# A nanobody against an ArsR/SmtB family metalloregulator

The target, an ArsR/SmtB family transcription factor: MENVKILKALAHPTRLHILSLLKSPAQSFTACNNLDKDAVGICVQEMTIVLNISQSTTSQHLSILHDAGLLTSTKIGKYTYFKRNETIIQQFADFVSKEI

The starting nanobody: QVQLQESGGGLVQAGGSLRLSCAASGRPISDYVMGWFRKAPGKEREFVAAIDPSGDTTYYADSVKGRFAFSRDNAKNTVYLQMNSLKPEDTAVYYCVAIDESGATDDNYKAKMYWGQGTQVTVSS

Backbone model:
């Protein structure tokens, strides 16, 4: 885990918003079909609708969070789905609590 | 709507093998991304494996790569998950899923997920 990379990834209001929305996917992402969002995660297209920004910008934010380890991704069919990486997030929270 | 029936679960010793089956009815499996998810006690459901409608591409969770093999039999409208080198950590209820992406576009995401009832896999040490 690289804590500086995590800090850089968190230093953007949109990326903080994405992580917050993903805490409760079924409540945050109501515009789409009946996927089990807790099991599958949220694809770029659905996140784009909720954030109301371009798909390329959404994809870039998700990539930054994923590269920092804060999200996991799963490609299924046409789409890539993102979920919070709760293990890394908890490790970072422990780091903040103990070392900062 | 597609209807899914899993079978082949059971109790197996660590290192052993099982083959799960998922028989589909109502629609051909070639209309769907077919997949397997699992739910272990105290954990959220997690992705295990998927296979494209074409059958050309399979996807696996990192935890099962090299040990599990996903396949389809269009004539029987059935998909299979061959599970080898099983570990106690593989103990879960395994669910077959069909994901209909036919309404989804680059600009307008619409997909539906149809779940089977699940089959229990228990791996003892």
């Amino acid at each position: 885990m690289e804590n500086v990379k995590i800090l850089k990834a968190l230093a953007h209001p949109t990326r903080l918003h994405i992580l917050s929305l993903l805490k409760s996917p079924a409540q945050s992402f109501t515009a789409c079909n009946n996927l089990d969002k807790d099991a599958v995660g949220i694809c770029v297209q659905e996140m784009t609708i909720v954030l109301n920004i371009s798909q390329s910008t959404t994809s870039q934010h998700l990539s930054i969070l994923h590269d920092a380890g804060l999200l996991t991704s799963t490609k299924i069919g046409k789409y890539t789905y993102f979920k919070r990486n709760e293990t890394i997030i908890q490790q970072f929270a422990d780091f903040v609590s103990k070392e900062i | 709507q597609v209807q899914l029936q899993e079978s082949g679960g059971g109790l197996v010793q660590a290192g052993g093998s099982l083959r799960l089956s998922c028989a589909a009815s109502g629609r051909p499996i070639s209309d769907y991304v077919m997949g397997w998810f699992r739910k272990a006690p105290g954990k959220e459901r997690e992705f295990v494996a998927a296979i494209d409608p074409s059958g050309d591409t399979t996807y696996y969770a990192d935890s099962v790569k090299g040990r599990f093999a996903f396949s389809r039999d269009n004539a029987k409208n059935t998909v299979y998950l061959q599970m080898n080198s099983l570990k106690p950590e593989d103990t879960a209820v395994y669910y077959c899923v069909a994901i209909d992406e036919s309404g989804a576009t680059d600009d307008n995401y619409k997909a539906k997920m149809y779940w089977g009832q699940g089959t229990q896999v228990t791996v003892s040490s």

The site on the target combines a loop running from Ala31 to Asp36, a largely helical stretch from Asp38 to Ile49, and strands between Thr74 and Lys83 that turn at Gly77 and Lys78. Residues are numbered sequentially along each chain, without an antibody numbering scheme.

All structures and binding effects here are model predictions, and experiments might show something different. Each trial changed the binder and was compared with the baseline, the best design up to that point. The first baseline was the starting nanobody, which could not be placed on the target with confidence.

## Valine 33 to threonine and alanine 111 to phenylalanine

With threonine at position 33 in CDR1 and phenylalanine at 111 in CDR3, the binder was predicted to bind more weakly. One change added a hydroxyl and the other a bulky ring. Neither design had a reliable pose, so contacts could not explain the loss.

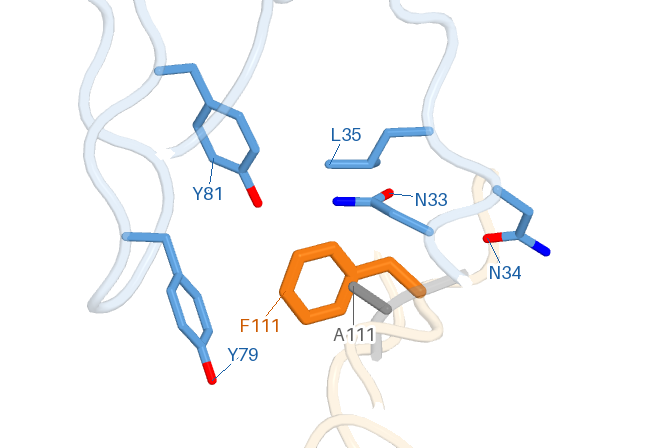
Alanine 111 to phenylalanine near target Leu35, Tyr79 and Tyr81, with the old side chain gray, the new one orange and target residues blue. Dashes in these pictures mark polar contacts in a single prediction; the discussion ignores those that don't recur across predictions.

## Alanine 111 to serine

Serine at position 111 left predicted binding about the same. This small, polar addition to CDR3 did not settle the binder's placement, and alanine was kept.

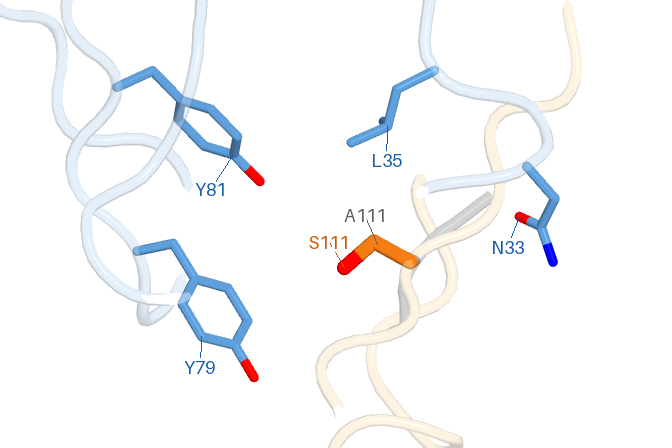
Alanine 111 to serine, with target Leu35, Tyr79 and Tyr81.

## Lysine 110 to arginine

The calculation had no real preference between lysine and arginine at position 110 of CDR3. The change preserved a long, positive side chain, and the pose remained uncertain.

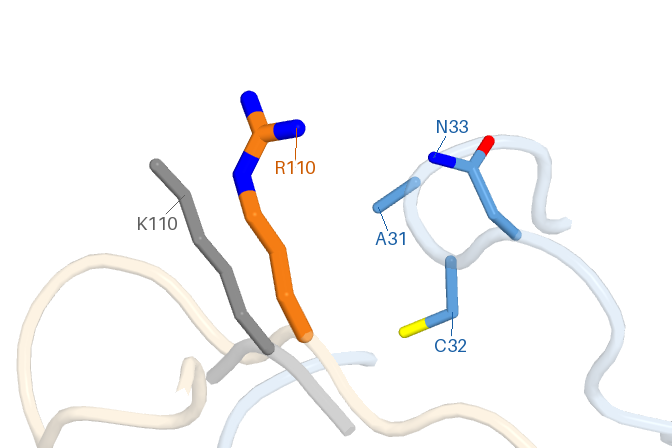
Lysine 110 to arginine, with target Ala31, Cys32 and Asn33.

## Alanine 104 to isoleucine

Isoleucine at position 104 was predicted to weaken binding. It added branched, nonpolar bulk to CDR3, but with no trustworthy pose the cause could not be traced.

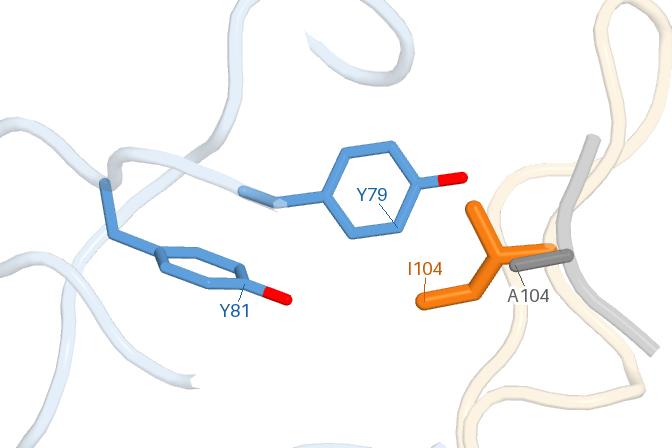
Alanine 104 to isoleucine, with target Tyr79 and Tyr81.

## Glutamate 101 to serine

Replacing the binder's Glu101 with serine was disfavored by the calculation. CDR3 lost both reach and a negative charge. Either might have mattered, but the binder's position was too uncertain to tell.

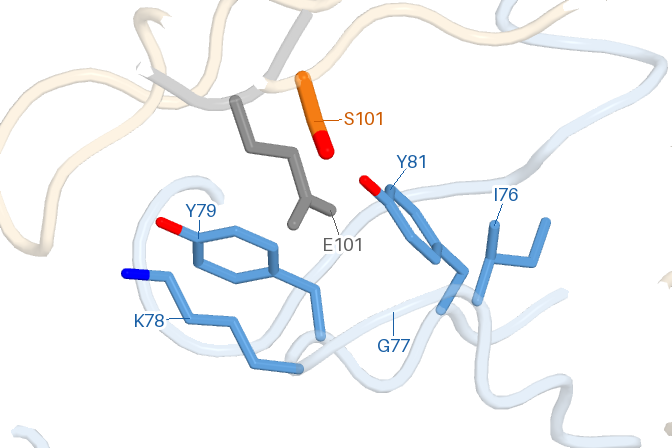
Glutamate 101 to serine, with target Gly77, Lys78 and Tyr79.

## Aspartate 106 to serine and tyrosine 109 to valine

Serine at 106 together with valine at 109 made little difference to predicted binding. CDR3 gave up a charge and an aromatic ring, still without a definite placement. The pair was not carried forward.

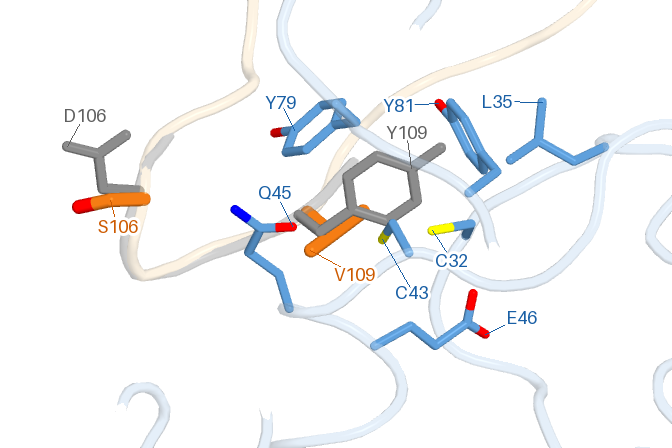
Tyrosine 109 to valine and aspartate 106 to serine, with target Cys32, Cys43, Glu46 and Tyr79.

## Tyrosine 59 to tryptophan

With tryptophan at position 59 in CDR2, predicted binding was essentially unchanged. The model did now place the binder, with the larger ring lying against target Lys75 and Gly77. That contact brought no overall advantage, and tyrosine stayed.

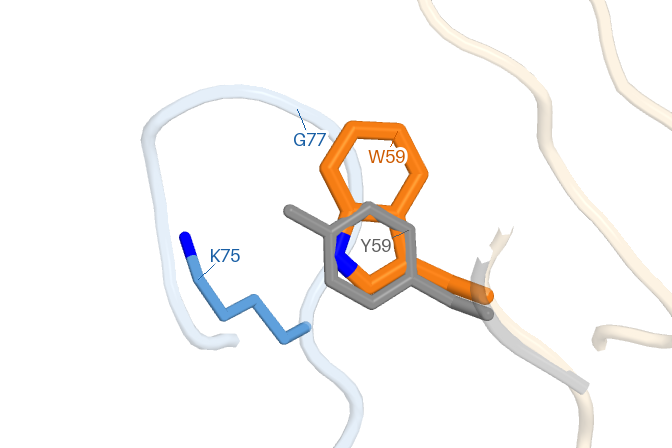
Tyrosine 59 to tryptophan, with target Lys75 and Gly77.

## Aspartate 52 to histidine and glutamate 101 to tyrosine

A binder carrying histidine at 52 in CDR2 and tyrosine at 101 in CDR3 was predicted to bind more weakly. Both changes traded an acid for a ring, and no dependable pose emerged. Glu101 had now been lost in two disfavored designs, although here the change at 52 could also have been responsible.

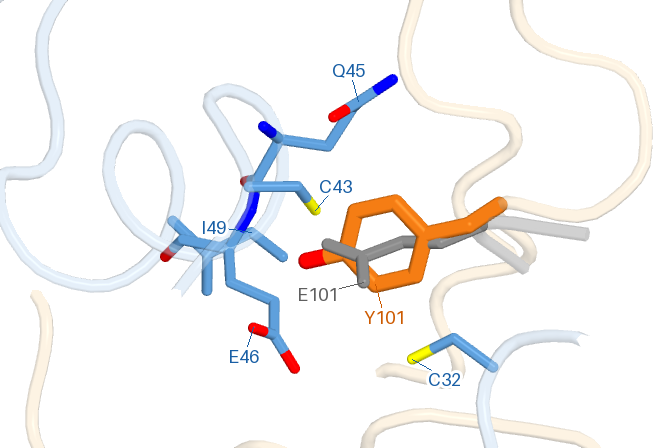
Glutamate 101 to tyrosine, with the old binder laid onto the new pose and target Cys43, Gln45, Glu46 and Ile49 drawn.

## Valine 33 to threonine and lysine 110 to phenylalanine

The calculation disfavored threonine at 33 combined with phenylalanine at 110. There were again no reliable contacts to interpret. The polar substitution in CDR1 was shared with the first trial, but it was never tested alone, so its part remained unclear.

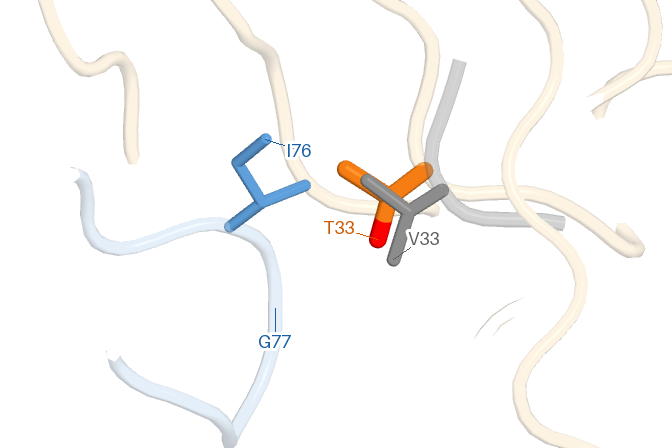
Valine 33 to threonine, with target Ile76 and Gly77.

## Alanine 50 to lysine

Lysine at position 50 in CDR2 was predicted to weaken binding. A long, charged side chain may be hard to accommodate where a methyl group sat, but the unresolved pose left this a conjecture. The starting design remained the baseline.

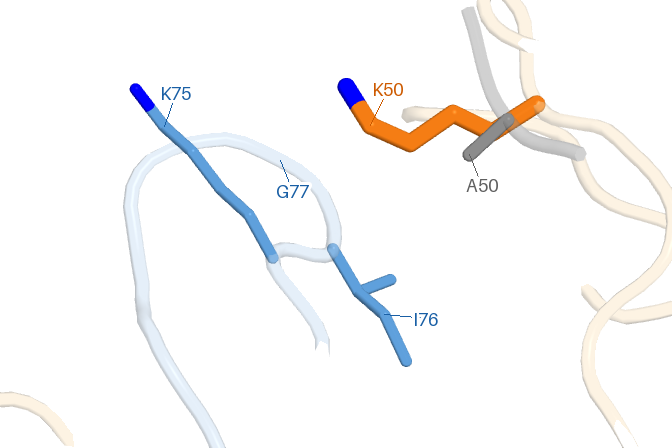
Alanine 50 to lysine, with target Lys75, Ile76 and Gly77.

## Tyrosine 59 to arginine and alanine 111 to isoleucine

With arginine at 59 and isoleucine at 111, the binder was predicted to bind much more tightly, and this design became the baseline. It also took up a defined pose. Ile111 in CDR3 rested against target Tyr79, a natural pairing of a branched hydrocarbon with an aromatic ring. Arg59 in CDR2 lay along target Lys75, although this brought two positive charges close together.

The nonpolar contact was the easier one to rationalize, but the changes arrived together and neither could be credited alone.

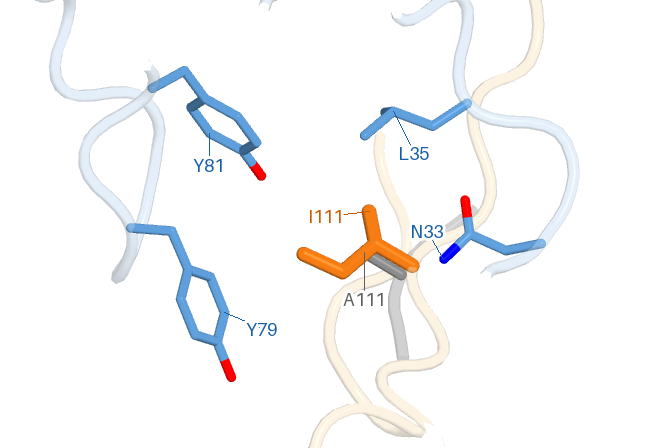
Alanine 111 to isoleucine, with target Leu35, Tyr79 and Tyr81.

## Asparagine 108 to phenylalanine

Phenylalanine at position 108 in CDR3 was predicted to strengthen binding, and it was carried forward. Asn108 had made no lasting contact with the target, whereas the ring packed against target Cys43 and Glu46. Even a glutamate offers nonpolar surface along its carbon stem.

The binder's Tyr109 gave up its contacts with those same residues, and its Ala104 left target Tyr79. The gain despite these losses suggested that a ring at 108 covered this patch better than the previous arrangement had.

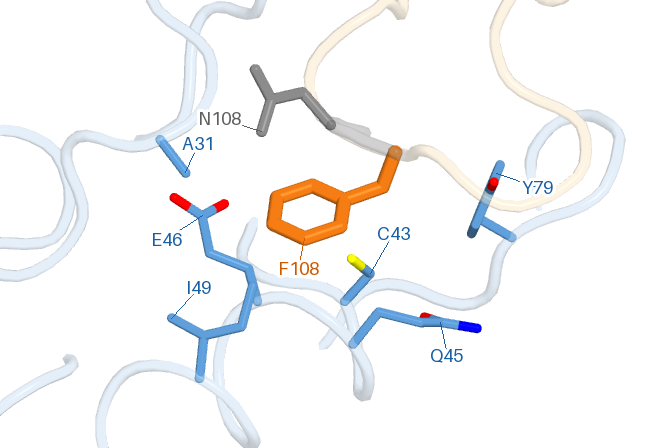
Asparagine 108 to phenylalanine, with the old binder laid onto the new pose and target Cys43, Glu46, Ile49 and Tyr79 drawn.

## Aspartate 52 to threonine and arginine 59 to proline

Threonine at 52 and proline at 59, both in CDR2, were together disfavored by the calculation. Asp52 had grazed target Gly77, and threonine made no consistent contact. Pro59 only brushed target Lys75, where arginine had packed against it. The binder's Ala104 regained target Tyr79.

Relief from the neighboring like charges was evidently not enough. The loop may have lost useful contact, or proline may have strained its backbone, but the two changes could not be separated.

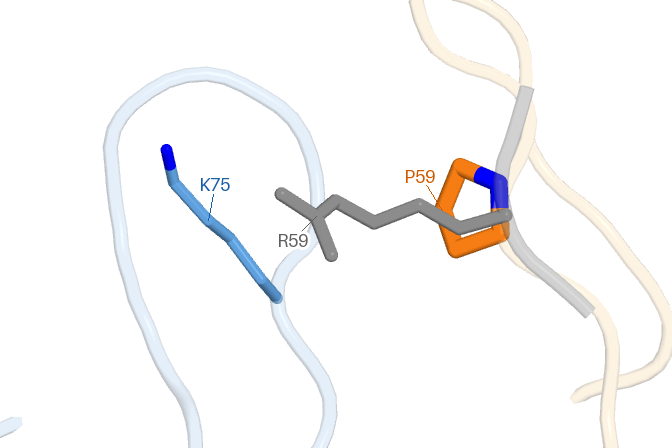
Arginine 59 to proline, with target Lys75.

## Aspartate 52 to glutamate and isoleucine 99 to phenylalanine

The design with glutamate at 52 and phenylalanine at 99 was predicted to bind more tightly and became the baseline. Glu52 touched target Gly77 as lightly as aspartate had. In CDR3, however, Ile99 had only just reached target Ile76, while Phe99 packed against Leu35, Val40 and Ile76.

These aliphatic target residues form a hydrophobic patch well suited to a broad ring. The contacts pointed to Phe99 as the likelier source of the gain, though no variant isolated it.

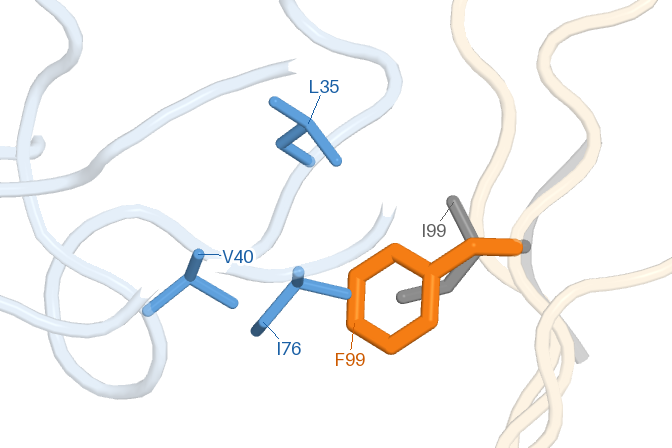
Isoleucine 99 to phenylalanine, with target Leu35, Val40 and Ile76.

## Proline 53 to serine

Serine in place of Pro53 had no clear effect on predicted binding. Neither residue engaged the target steadily, which probably explained the tolerance at this CDR2 position. Proline was retained.

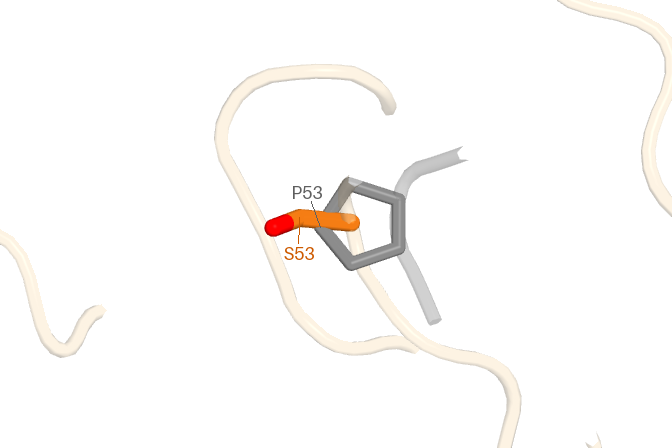
Proline 53 to serine, with no target residue near enough to be drawn.

## Arginine 59 to asparagine

Asparagine at position 59 was predicted to bind about as well as arginine. It exchanged packing against target Lys75, and the accompanying like charge, for a hydrogen bond to that residue's backbone. The gains and losses may have balanced, and a positive charge here appeared dispensable. The baseline kept arginine.

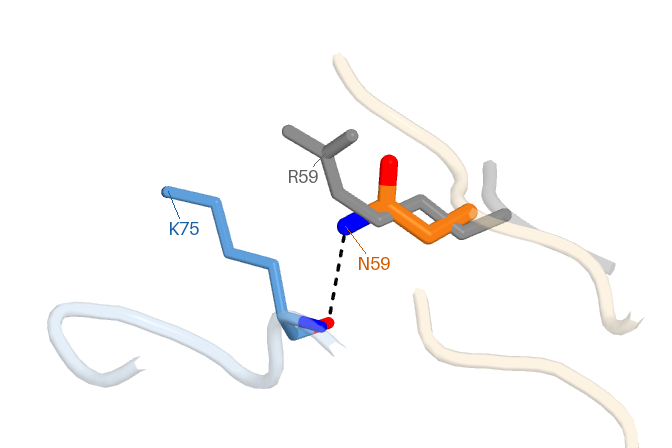
Arginine 59 to asparagine, with target Lys75.

## Lysine 110 to asparagine and lysine 112 to isoleucine

Asparagine at 110 with isoleucine at 112 left predicted binding roughly where it was, and neither was adopted. Position 110 had no stable target contact before or after. Ile112 leaned on target Asn34 as lysine had, suggesting that this CDR3 contact did not depend on charge.

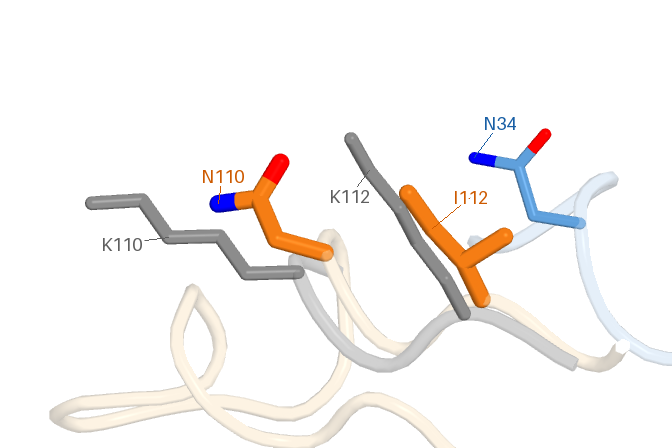
Lysine 112 to isoleucine and lysine 110 to asparagine, with target Asn34.

## Arginine 59 to tyrosine and phenylalanine 108 to asparagine

Restoring tyrosine at 59 and asparagine at 108 was predicted to weaken binding greatly. In the baseline, Phe108 had come to lie among target Ala31, Cys32, Cys43, Gln45, Glu46, Ile49 and Tyr79. Asn108 held none of these contacts. The binder's Tyr109 picked up target Cys32 and Gln45, but its Phe99 lost target Leu35.

Tyr59 still packed against target Lys75 and also hydrogen bonded to it. Loss of the ring at 108 was therefore the more plausible cause, in agreement with the earlier trial that changed this position alone.

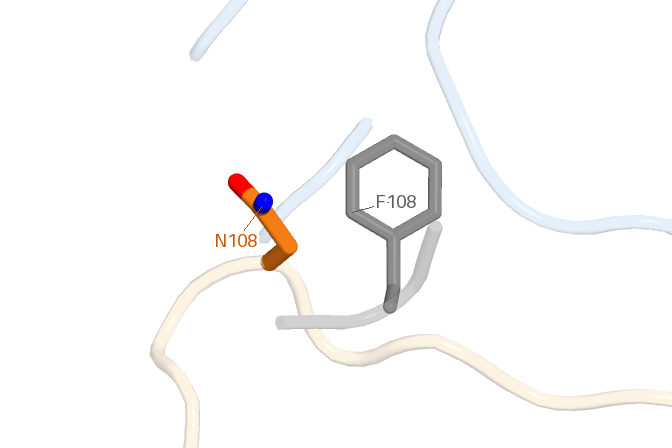
Phenylalanine 108 to asparagine, with the old binder laid onto the new pose and no target residue near enough to be drawn.

## The resulting design

The best design carried Glu52, Arg59, Phe99, Phe108 and Ile111. It was predicted to bind much more tightly than the starting nanobody, with an interface modelled at moderate confidence.

Its sequence: QVQLQESGGGLVQAGGSLRLSCAASGRPISDYVMGWFRKAPGKEREFVAAIEPSGDTTRYADSVKGRFAFSRDNAKNTVYLQMNSLKPEDTAVYYCVAFDESGATDDFYKIKMYWGQGTQVTVSS

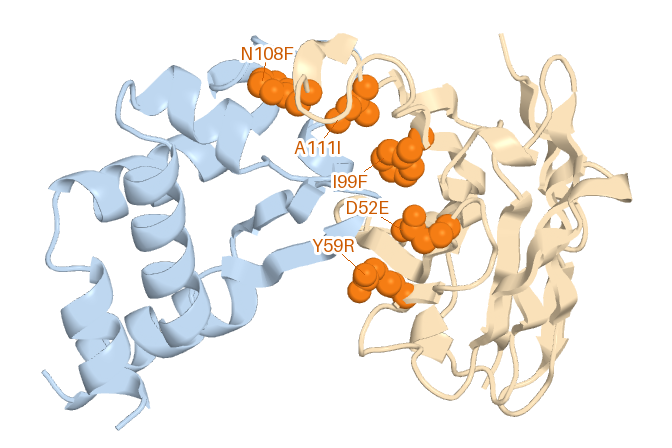
The whole final complex, with the target pale blue, the binder pale orange and side chains that differ from the start as orange spheres.

## What this target wants from a binder

The predictions favored a CDR3 that presented nonpolar side chains to neighboring patches of the target. The best evidence was for phenylalanine at 108, in the region around target Cys43, Glu46, Ile49 and Tyr79. Phenylalanine at 99 covered target Leu35, Val40 and Ile76, and isoleucine at 111 met target Leu35 and Tyr79, although each entered with a second change.

Polar contacts accompanied this core. The binder's Glu101 hydrogen bonded to the backbone of target Lys78, its Thr105 also bonded to Lys78, and the backbones of its Tyr109 and Met113 bonded to target Asn34. The framework contributed too, though it was never varied. Its Phe37, Phe47 and Trp115 between them covered target Ala39, Val40, Thr74 and Ile76, and its Arg45 formed a salt bridge with target Asp36.

The calculation was tolerant of the changes tried at binder positions 53, 110 and 112 in the docked design, and accepted either arginine or asparagine at 59. It disfavored a return to asparagine at 108 and the pairing of threonine at 52 with proline at 59. In the starting background it also disfavored serine at 101, lysine at 50, isoleucine at 104 and both combinations containing threonine at 33. Added bulk was thus no general remedy: the favored designs placed it where it met nonpolar target surface.